# Tuning a minibinder against ribosome hibernation promoting factor

The binder covers a patch where helices, loops and strands meet on ribosome hibernation promoting factor from unclassified Xanthomonadales. This surface mixes hydrophobic side chains with polar and charged ones, and the 74-residue minibinder faces it with its second and third helices. Every structure and outcome here is computed, and none is measured.

Target sequence: MQIELTGHGVDITPALRDYVNEKIGRIKRHFEQLISVHVVMHLDKIDHRVEATINASQKRFHAEFSASDMYAAIDGLADRLDAQVRKHKEKVSDHHRDEGNELKTGT

Starting binder: SQELEELFAELMRLLEALENGDVSIRELDRGIFKFQTRVNERRRNGGDLSGFAEEDYARIMERYEEYFARLQQQ

Predicted starting complex, target first:
């Protein structure tokens, strides 16, 4: 998977790059059709905004999230992207998730 | 600019504190973003960037990258 990370008004630090790779990698684990991701980080005063476009076979996902901390913004972005991907998977297939031997045993 | 010089000195302090375990990576990044915000505002408003040494900033970022690379090799 290729993640392209661009900063507008902000320098991409090694820790930010690693964090983006980690959070987006979680989506890749349950959505193998993911081809590429382009993440853009924006910084204006205290506004830390991230947006991302995920390209898959014949589907494109886009989300953005703003916070007063860049790491919190990435967390929110990842959650929104994950929700979109999971909704898409439910329309195509949701049999990849297998949590145990019983449906919800009240474990 | 004296403000930029002060913010720059703060970045050096944060980097040293990170290496000593007194500050988190996120705290250093936050300091970097604060610095970038002030630089961006001055550029947008035509403000004075004199007294800002890009070479010194590049050295801070290089040292940060070296530190982070060492963590990744553990």
């Amino acid at each position: 998977m290729q993640i392209e990370l661009t900063g507008h008004g902000v320098d991409i630090t090694p820790a930010l790059r690693d964090y983006v790779n980690e959070k987006i990698g979680r989506i890749k684990r349950h959505f193998e059709q993911l081809i590429s991701v382009h993440v853009v980080m924006h910084l204006d005063k205290i506004d830390h905004r991230v947006e991302a476009t995920i390209n898959a076979s014949q589907k494109r996902f886009h989300a953005e999230f703003s916070a007063s901390d860049m790491y919190a913004a990435i967390d929110g972005l990842a959650d929104r992207l994950d929700a979109q991907v999971r909704k898409h998977k439910e329309k195509v297939s949701d049999h990849h998730r297998d949590e145990g031997n019983e449906l919800k045993t009240g474990t | 600019s004296q403000e930029l010089e002060e913010l720059f000195a703060e970045l050096m302090r944060l980097l040293e504190a990170l290496e000593n375990g007194d500050v988190s990576i996120r705290e250093l990044d936050r300091g970097i973003f604060k610095f970038q915000t002030r630089v961006n505002e001055r550029r947008r408003n035509g403000g004075d960037l004199s007294g800002f040494a890009e070479e010194d900033y590049a050295r801070i970022m290089e040292r940060y990258e070296e530190y982070f690379a060492r963590l990744q090799q553990q």

All substitutions are in the binder. Each mutant is built on, and compared with, the best design so far, called the baseline.

## 1. Tyr57Phe + Tyr64Trp

Is predicted binding increased, decreased or unchanged by Tyr57Phe + Tyr64Trp?

Result: Decreased. On helix 3, Phe57 lacks the hydroxyl that hydrogen-bonds to target Asp11. Trp64 keeps target Thr13 and Pro14 and adds Ala15. The lost bond is a plausible cause, though the bulkier ring may contribute.

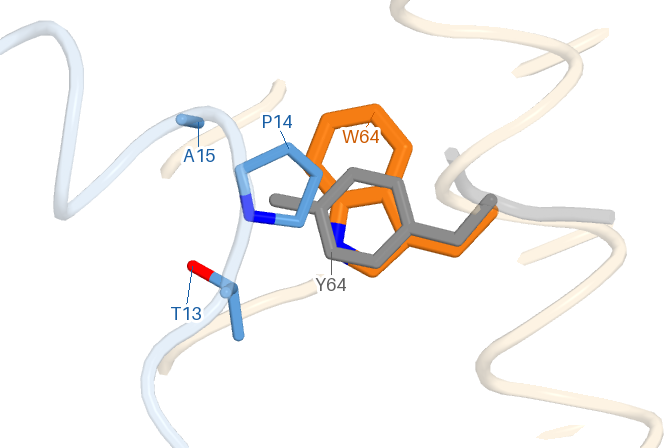
Tyr64Trp beside target Thr13, Pro14 and Ala15, with the old side chain gray, the new one orange and target residues blue. Dashes in these pictures mark polar contacts in a single prediction; the description keeps to bonds found in a majority of the models.

## 2. Arg26Trp + Asp29Phe

How does Arg26Trp + Asp29Phe stack up against the baseline on predicted binding?

Result: Far behind it. In the baseline's helix 2, Arg26 rests against target Tyr71, while Asp29 hydrogen-bonds to target Thr13 and Tyr71. Phenylalanine cannot make those bonds. The mutant cannot be reliably placed, so its contacts are unknown.

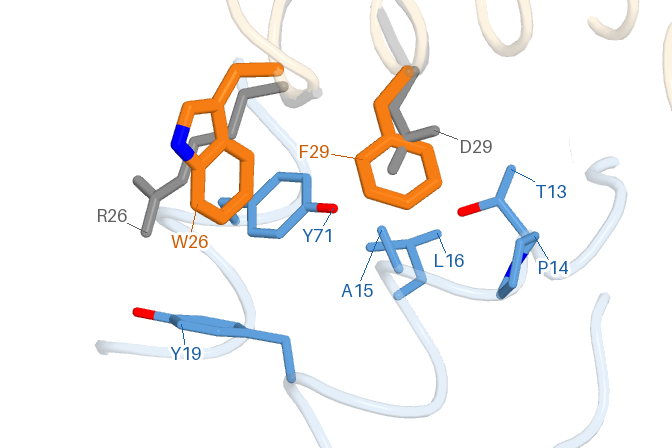
Arg26Trp + Asp29Phe overlaid on the baseline pose, near target Thr13 and Tyr71.

## 3. Gln2Arg + Tyr64Met

Is Gln2Arg + Tyr64Met enhancing, neutral or detrimental to modelled affinity?

Result: Strongly detrimental. Position 2, on helix 1, makes no lasting target contact either way, and Met64 still meets target Thr13 and Pro14. A flat ring may suit that proline better than a flexible chain, but the contacts do not explain so large a drop.

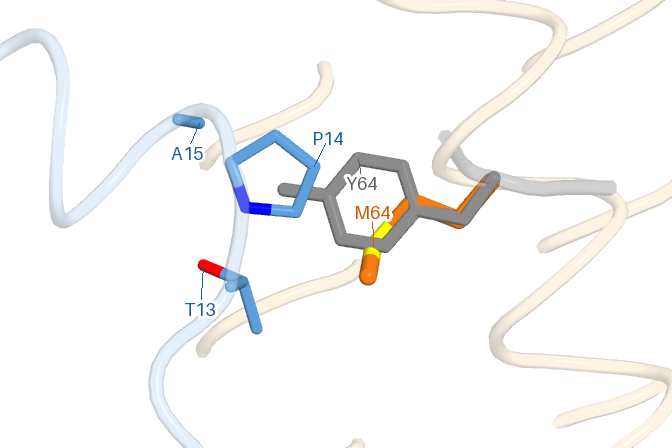
Tyr64Met beside target Thr13, Pro14 and Ala15.

## 4. Arg26Leu + Arg30Gln

Does Arg26Leu + Arg30Gln improve predicted binding?

Result: No, it is a regression. Leu26 still lies against target Tyr71, but neutral Gln30 gives up the salt bridge to target Asp69. Further along helix 2, Arg44 also loses its bridge to target Asp44. Removing positive charge from this acidic neighbourhood probably hurts.

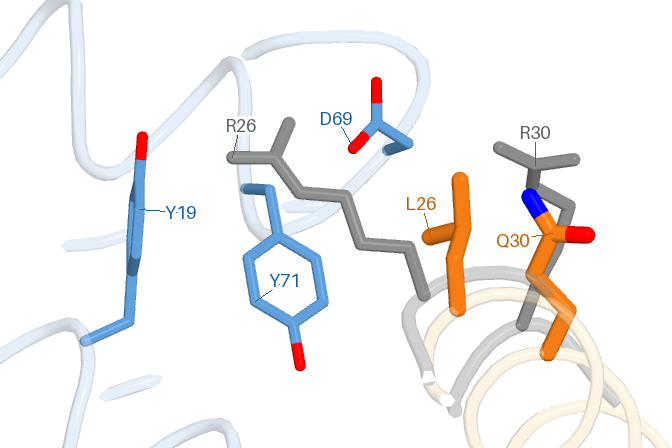
Arg26Leu + Arg30Gln with target Tyr19, Asp69 and Tyr71.

## 5. Arg26Lys + Asp29Ile

What affinity change is expected for Arg26Lys + Asp29Ile?

Result: A large decrease. No dependable bound arrangement emerges. Lysine preserves the charge at 26, so suspicion falls on Ile29, whose side chain cannot hydrogen-bond to target Thr13 or Tyr71.

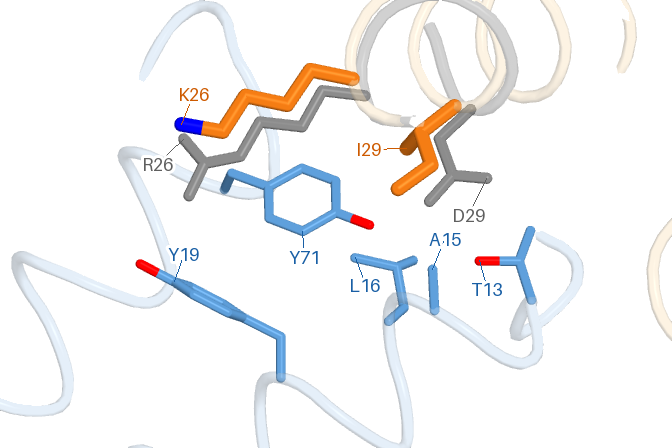
Arg26Lys + Asp29Ile overlaid on the baseline pose, near target Thr13 and Tyr71.

## 6. Phe33Trp + Glu54Gln

Is Phe33Trp + Glu54Gln predicted to strengthen binding?

Result: Yes, and both substitutions join the baseline. In mid-helix 2, Trp33 keeps target Leu16 and Met70 while trading Val10 and Leu43 for His48, Asp69 and Tyr71. The larger ring plausibly fills this site better. Position 54, on helix 3, has no persistent target partner, though its effect is not tested separately.

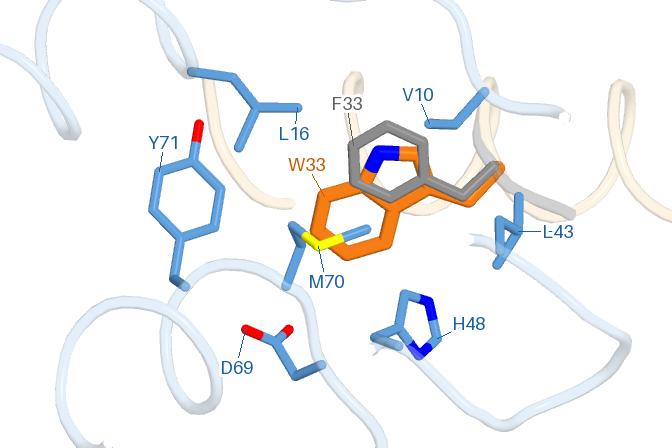
Phe33Trp among target Val10, Leu16, Leu43, His48, Asp69, Met70 and Tyr71.

## 7. Thr37Ile + Arg38Val

Does Thr37Ile + Arg38Val leave computed binding increased, decreased or unchanged?

Result: Increased, and both are carried forward. Thr37 on helix 2 hydrogen-bonds to the backbone of target Lys45, whereas Ile37 nestles against target Leu43, Lys45 and Ile46. Binder Gln36 swaps its bond to target Asp11 for contact with Leu43. Hydrophobic packing seems to outweigh the lost bonds, although position 38, lacking a regular target contact, could contribute indirectly.

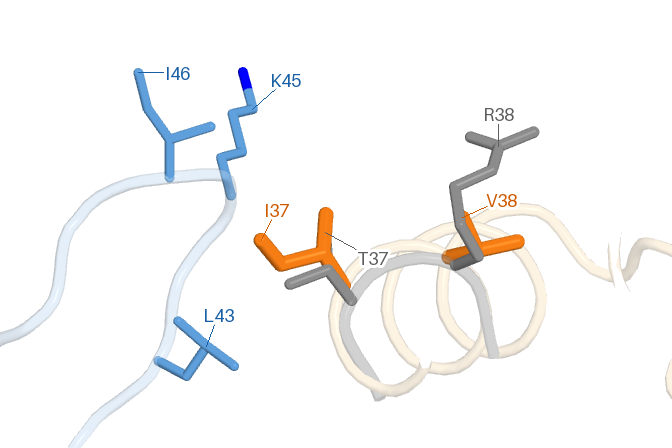
Thr37Ile + Arg38Val with target Leu43, Lys45 and Ile46.

## 8. Ile25Pro + Gln72Met

Where does Ile25Pro + Gln72Met stand against the baseline on modelled binding?

Result: Ahead of it, so both are kept. Ile25 grazes target Ala15 and Tyr71, and Pro25 only Ala15. Position 72 brushes target Asp18 before and after. These contacts do not explain the gain, though proline may help set the start of helix 2.

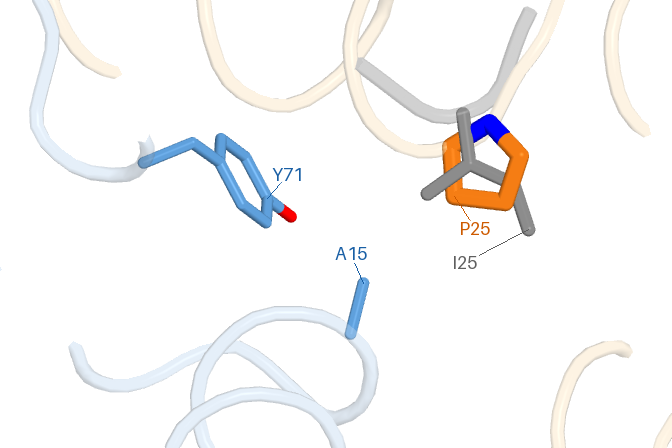
Ile25Pro near target Ala15 and Tyr71.

## 9. Glu65Gln + Phe68Leu

Is the predicted effect of Glu65Gln + Phe68Leu on affinity enhancing, neutral or detrimental?

Result: Detrimental. On helix 3, Gln65 retains target Pro14. Leu68 keeps target Pro14 and Ala15 but loses the ring's contact with Asp18. Reduced coverage of this target helix may be responsible, as may the charge change at 65.

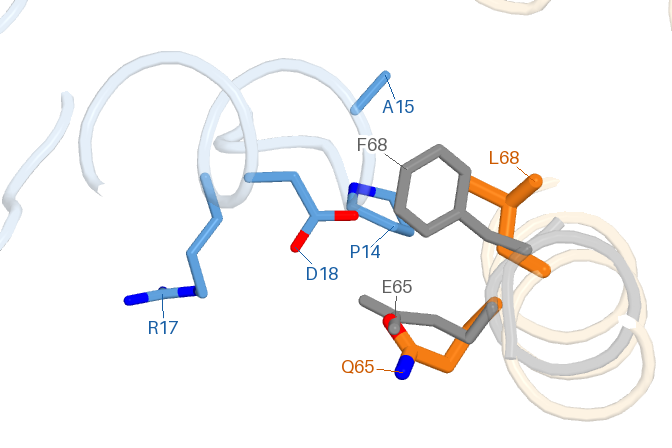
Glu65Gln + Phe68Leu with target Pro14, Ala15, Arg17 and Asp18.

## 10. Arg26His + Gln36His

Is Arg26His + Gln36His an improvement in computed binding?

Result: No, a step back. His26 maintains contact with target Tyr71 but is usually uncharged. His36 leaves target Gly9 and Leu43 for Val10 and a hydrogen bond to Asp11. That bond apparently fails to repay the lost charge or altered packing.

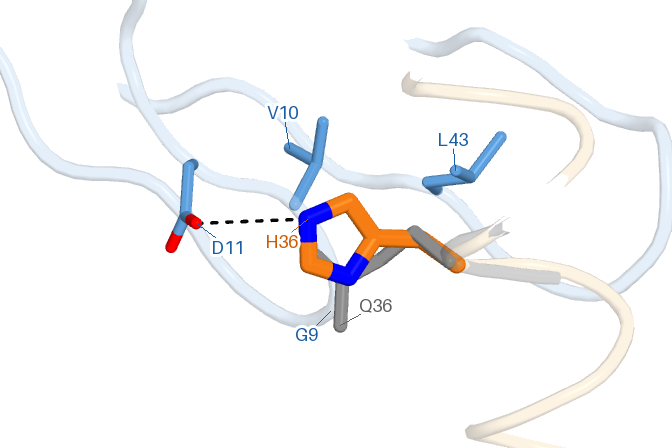
Gln36His with target Gly9, Val10, Asp11 and Leu43.

## 11. Ile32Phe + Tyr64Phe

What is the expected affinity change for Ile32Phe + Tyr64Phe?

Result: None to speak of, so the baseline stays. Phe32 on helix 2 meets target Thr13 more fully, and Phe64 retains target Thr13 and Pro14. Binder Arg44 loses its bridge to target Asp44 and sits near the target's like-charged Lys45. The hydroxyl at 64 looks dispensable, though gains and losses may cancel.

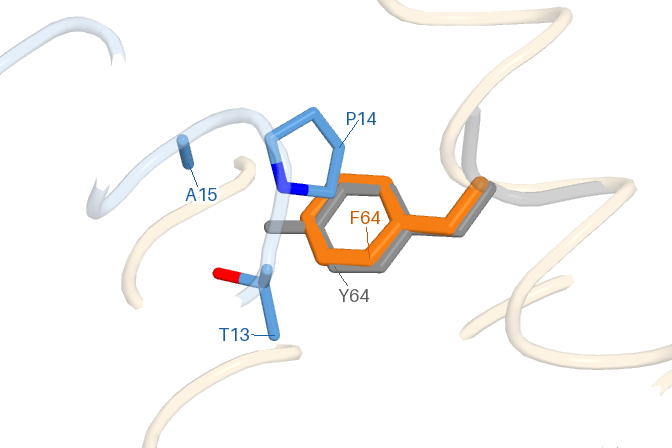
Tyr64Phe beside target Thr13, Pro14 and Ala15.

## 12. Val23Ile + Leu71Ile

Is Val23Ile + Leu71Ile expected to strengthen binding?

Result: No, it is probably neutral, and neither is kept. Binder positions 23, in a loop, and 71, on helix 3, form no stable target contacts before or after these conservative swaps.

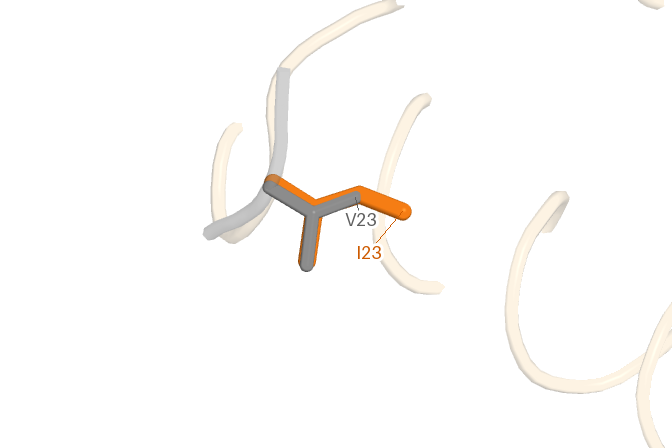
Val23Ile, with no target residue close enough to draw.

## 13. Ile37Phe + Tyr57Ile

Is modelled binding increased, decreased or unchanged with Ile37Phe + Tyr57Ile?

Result: Decreased. Phe37 exchanges target Ile46 for Asp44, a less natural partner for a hydrophobic ring, and binder Arg44 loses its salt bridge there. Ile57 forfeits the hydrogen bond to target Asp11, echoing mutant 1. Binder Trp33 gains a bond to that aspartate's backbone, apparently too little to compensate.

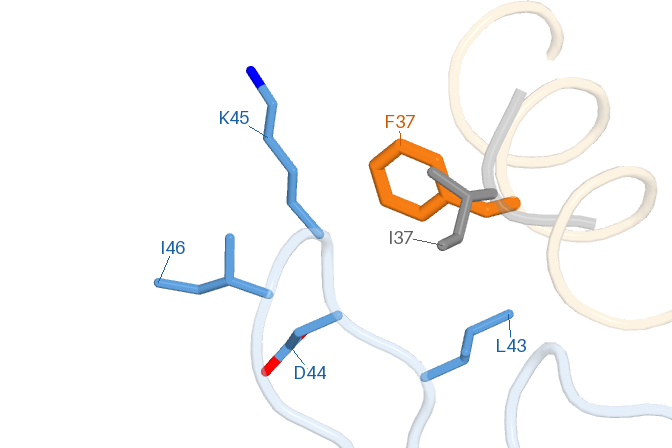
Ile37Phe with target Leu43, Asp44, Lys45 and Ile46.

## 14. Trp33Phe + Asn40Gln

How does Trp33Phe + Asn40Gln compare with the baseline on predicted binding?

Result: Behind it. Phe33 returns to its original partners, giving up target His48, Asp69 and Tyr71, and binder Ile37 loses target Ile46. Gln40, on helix 2, preserves the hydrogen bond to the backbone of target Gly9. Together with mutant 6, this points to tryptophan at 33, although neither mutant changes it alone.

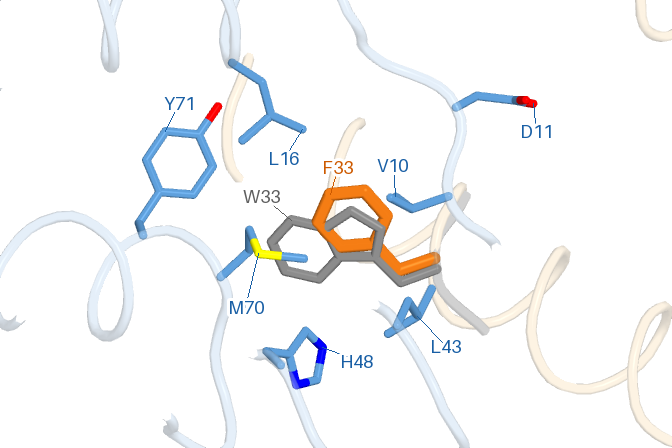
Trp33Phe among target Val10, Leu16, Leu43, His48, Met70 and Tyr71.

## 15. Asp29Gln + Met61Leu

For computed affinity, is Asp29Gln + Met61Leu enhancing, neutral or detrimental?

Result: Severely detrimental. Gln29 still touches target Tyr71 but hydrogen-bonds to neither it nor Thr13, and the salt bridge to target Asp44 also goes. Position 61, on helix 3, only skims the target in either form. Polarity alone seems insufficient at 29.

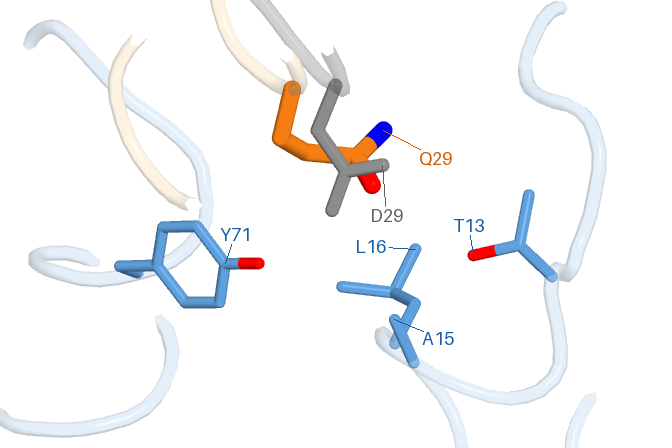
Asp29Gln with target Thr13, Ala15, Leu16 and Tyr71.

## 16. Asp29Glu + Ile32Pro

Does Asp29Glu + Ile32Pro improve modelled binding?

Result: No, it is a major regression. The prediction yields no trustworthy placement. Glutamate keeps the charge but may be too long to link target Thr13 and Tyr71, while proline probably distorts the middle of helix 2. Either could account for the loss.

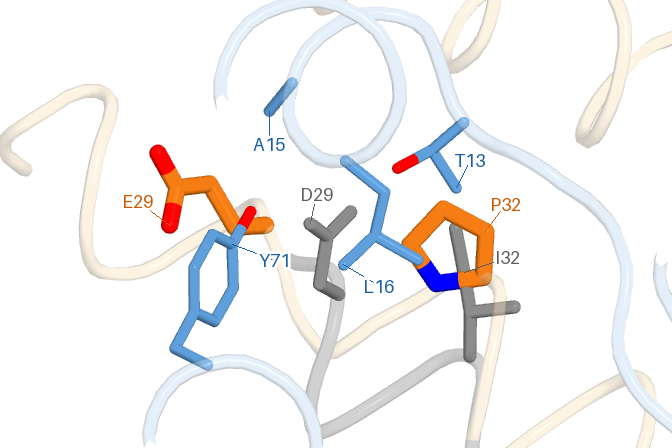
Asp29Glu + Ile32Pro overlaid on the baseline pose, near target Thr13 and Tyr71.

## The final design

The best design is mutant 8, which carries Ile25Pro + Phe33Trp + Thr37Ile + Arg38Val + Glu54Gln + Gln72Met. Its predicted binding is far better than the starting binder's, and its interface is modelled with confidence.

Final binder: SQELEELFAELMRLLEALENGDVSPRELDRGIWKFQIVVNERRRNGGDLSGFAQEDYARIMERYEEYFARLMQQ

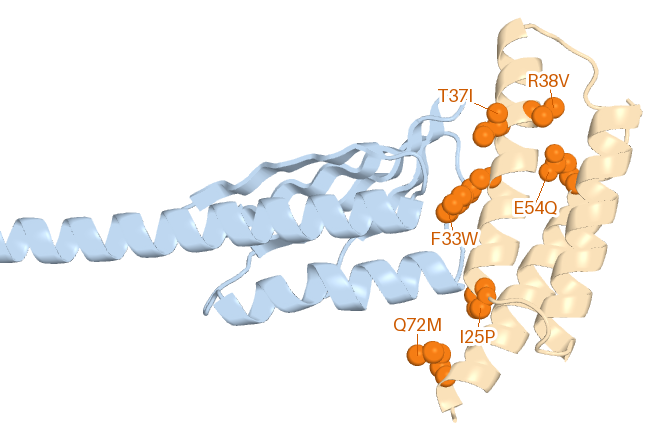
The final complex, with the target pale blue, the binder pale orange and side chains that differ from the start as orange spheres.

## What this target wants

Because substitutions come in pairs, preferences at single positions are inferences. On binder helix 2, the predictions favor tryptophan at 33, against target Leu16, His48, Met70 and Tyr71, and isoleucine at 37, against target Leu43, Lys45 and Ile46. They favor the short carboxylate of Asp29 between target Thr13 and Tyr71, since every mutant replacing it fares far worse. Arginines at 26 and 30 appear to suit target Tyr71 and Asp69, respectively.

On helix 3, the predictions favor Tyr57, whose hydroxyl reaches target Asp11, and aromatic rings around target Pro14: tyrosine or phenylalanine at 64 and phenylalanine at 68.

They argue against replacing binder Asp29, removing the hydroxyl at 57 or the charge at 30, swapping the rings at 64 and 68 for nonaromatic chains, and placing proline in the middle of helix 2.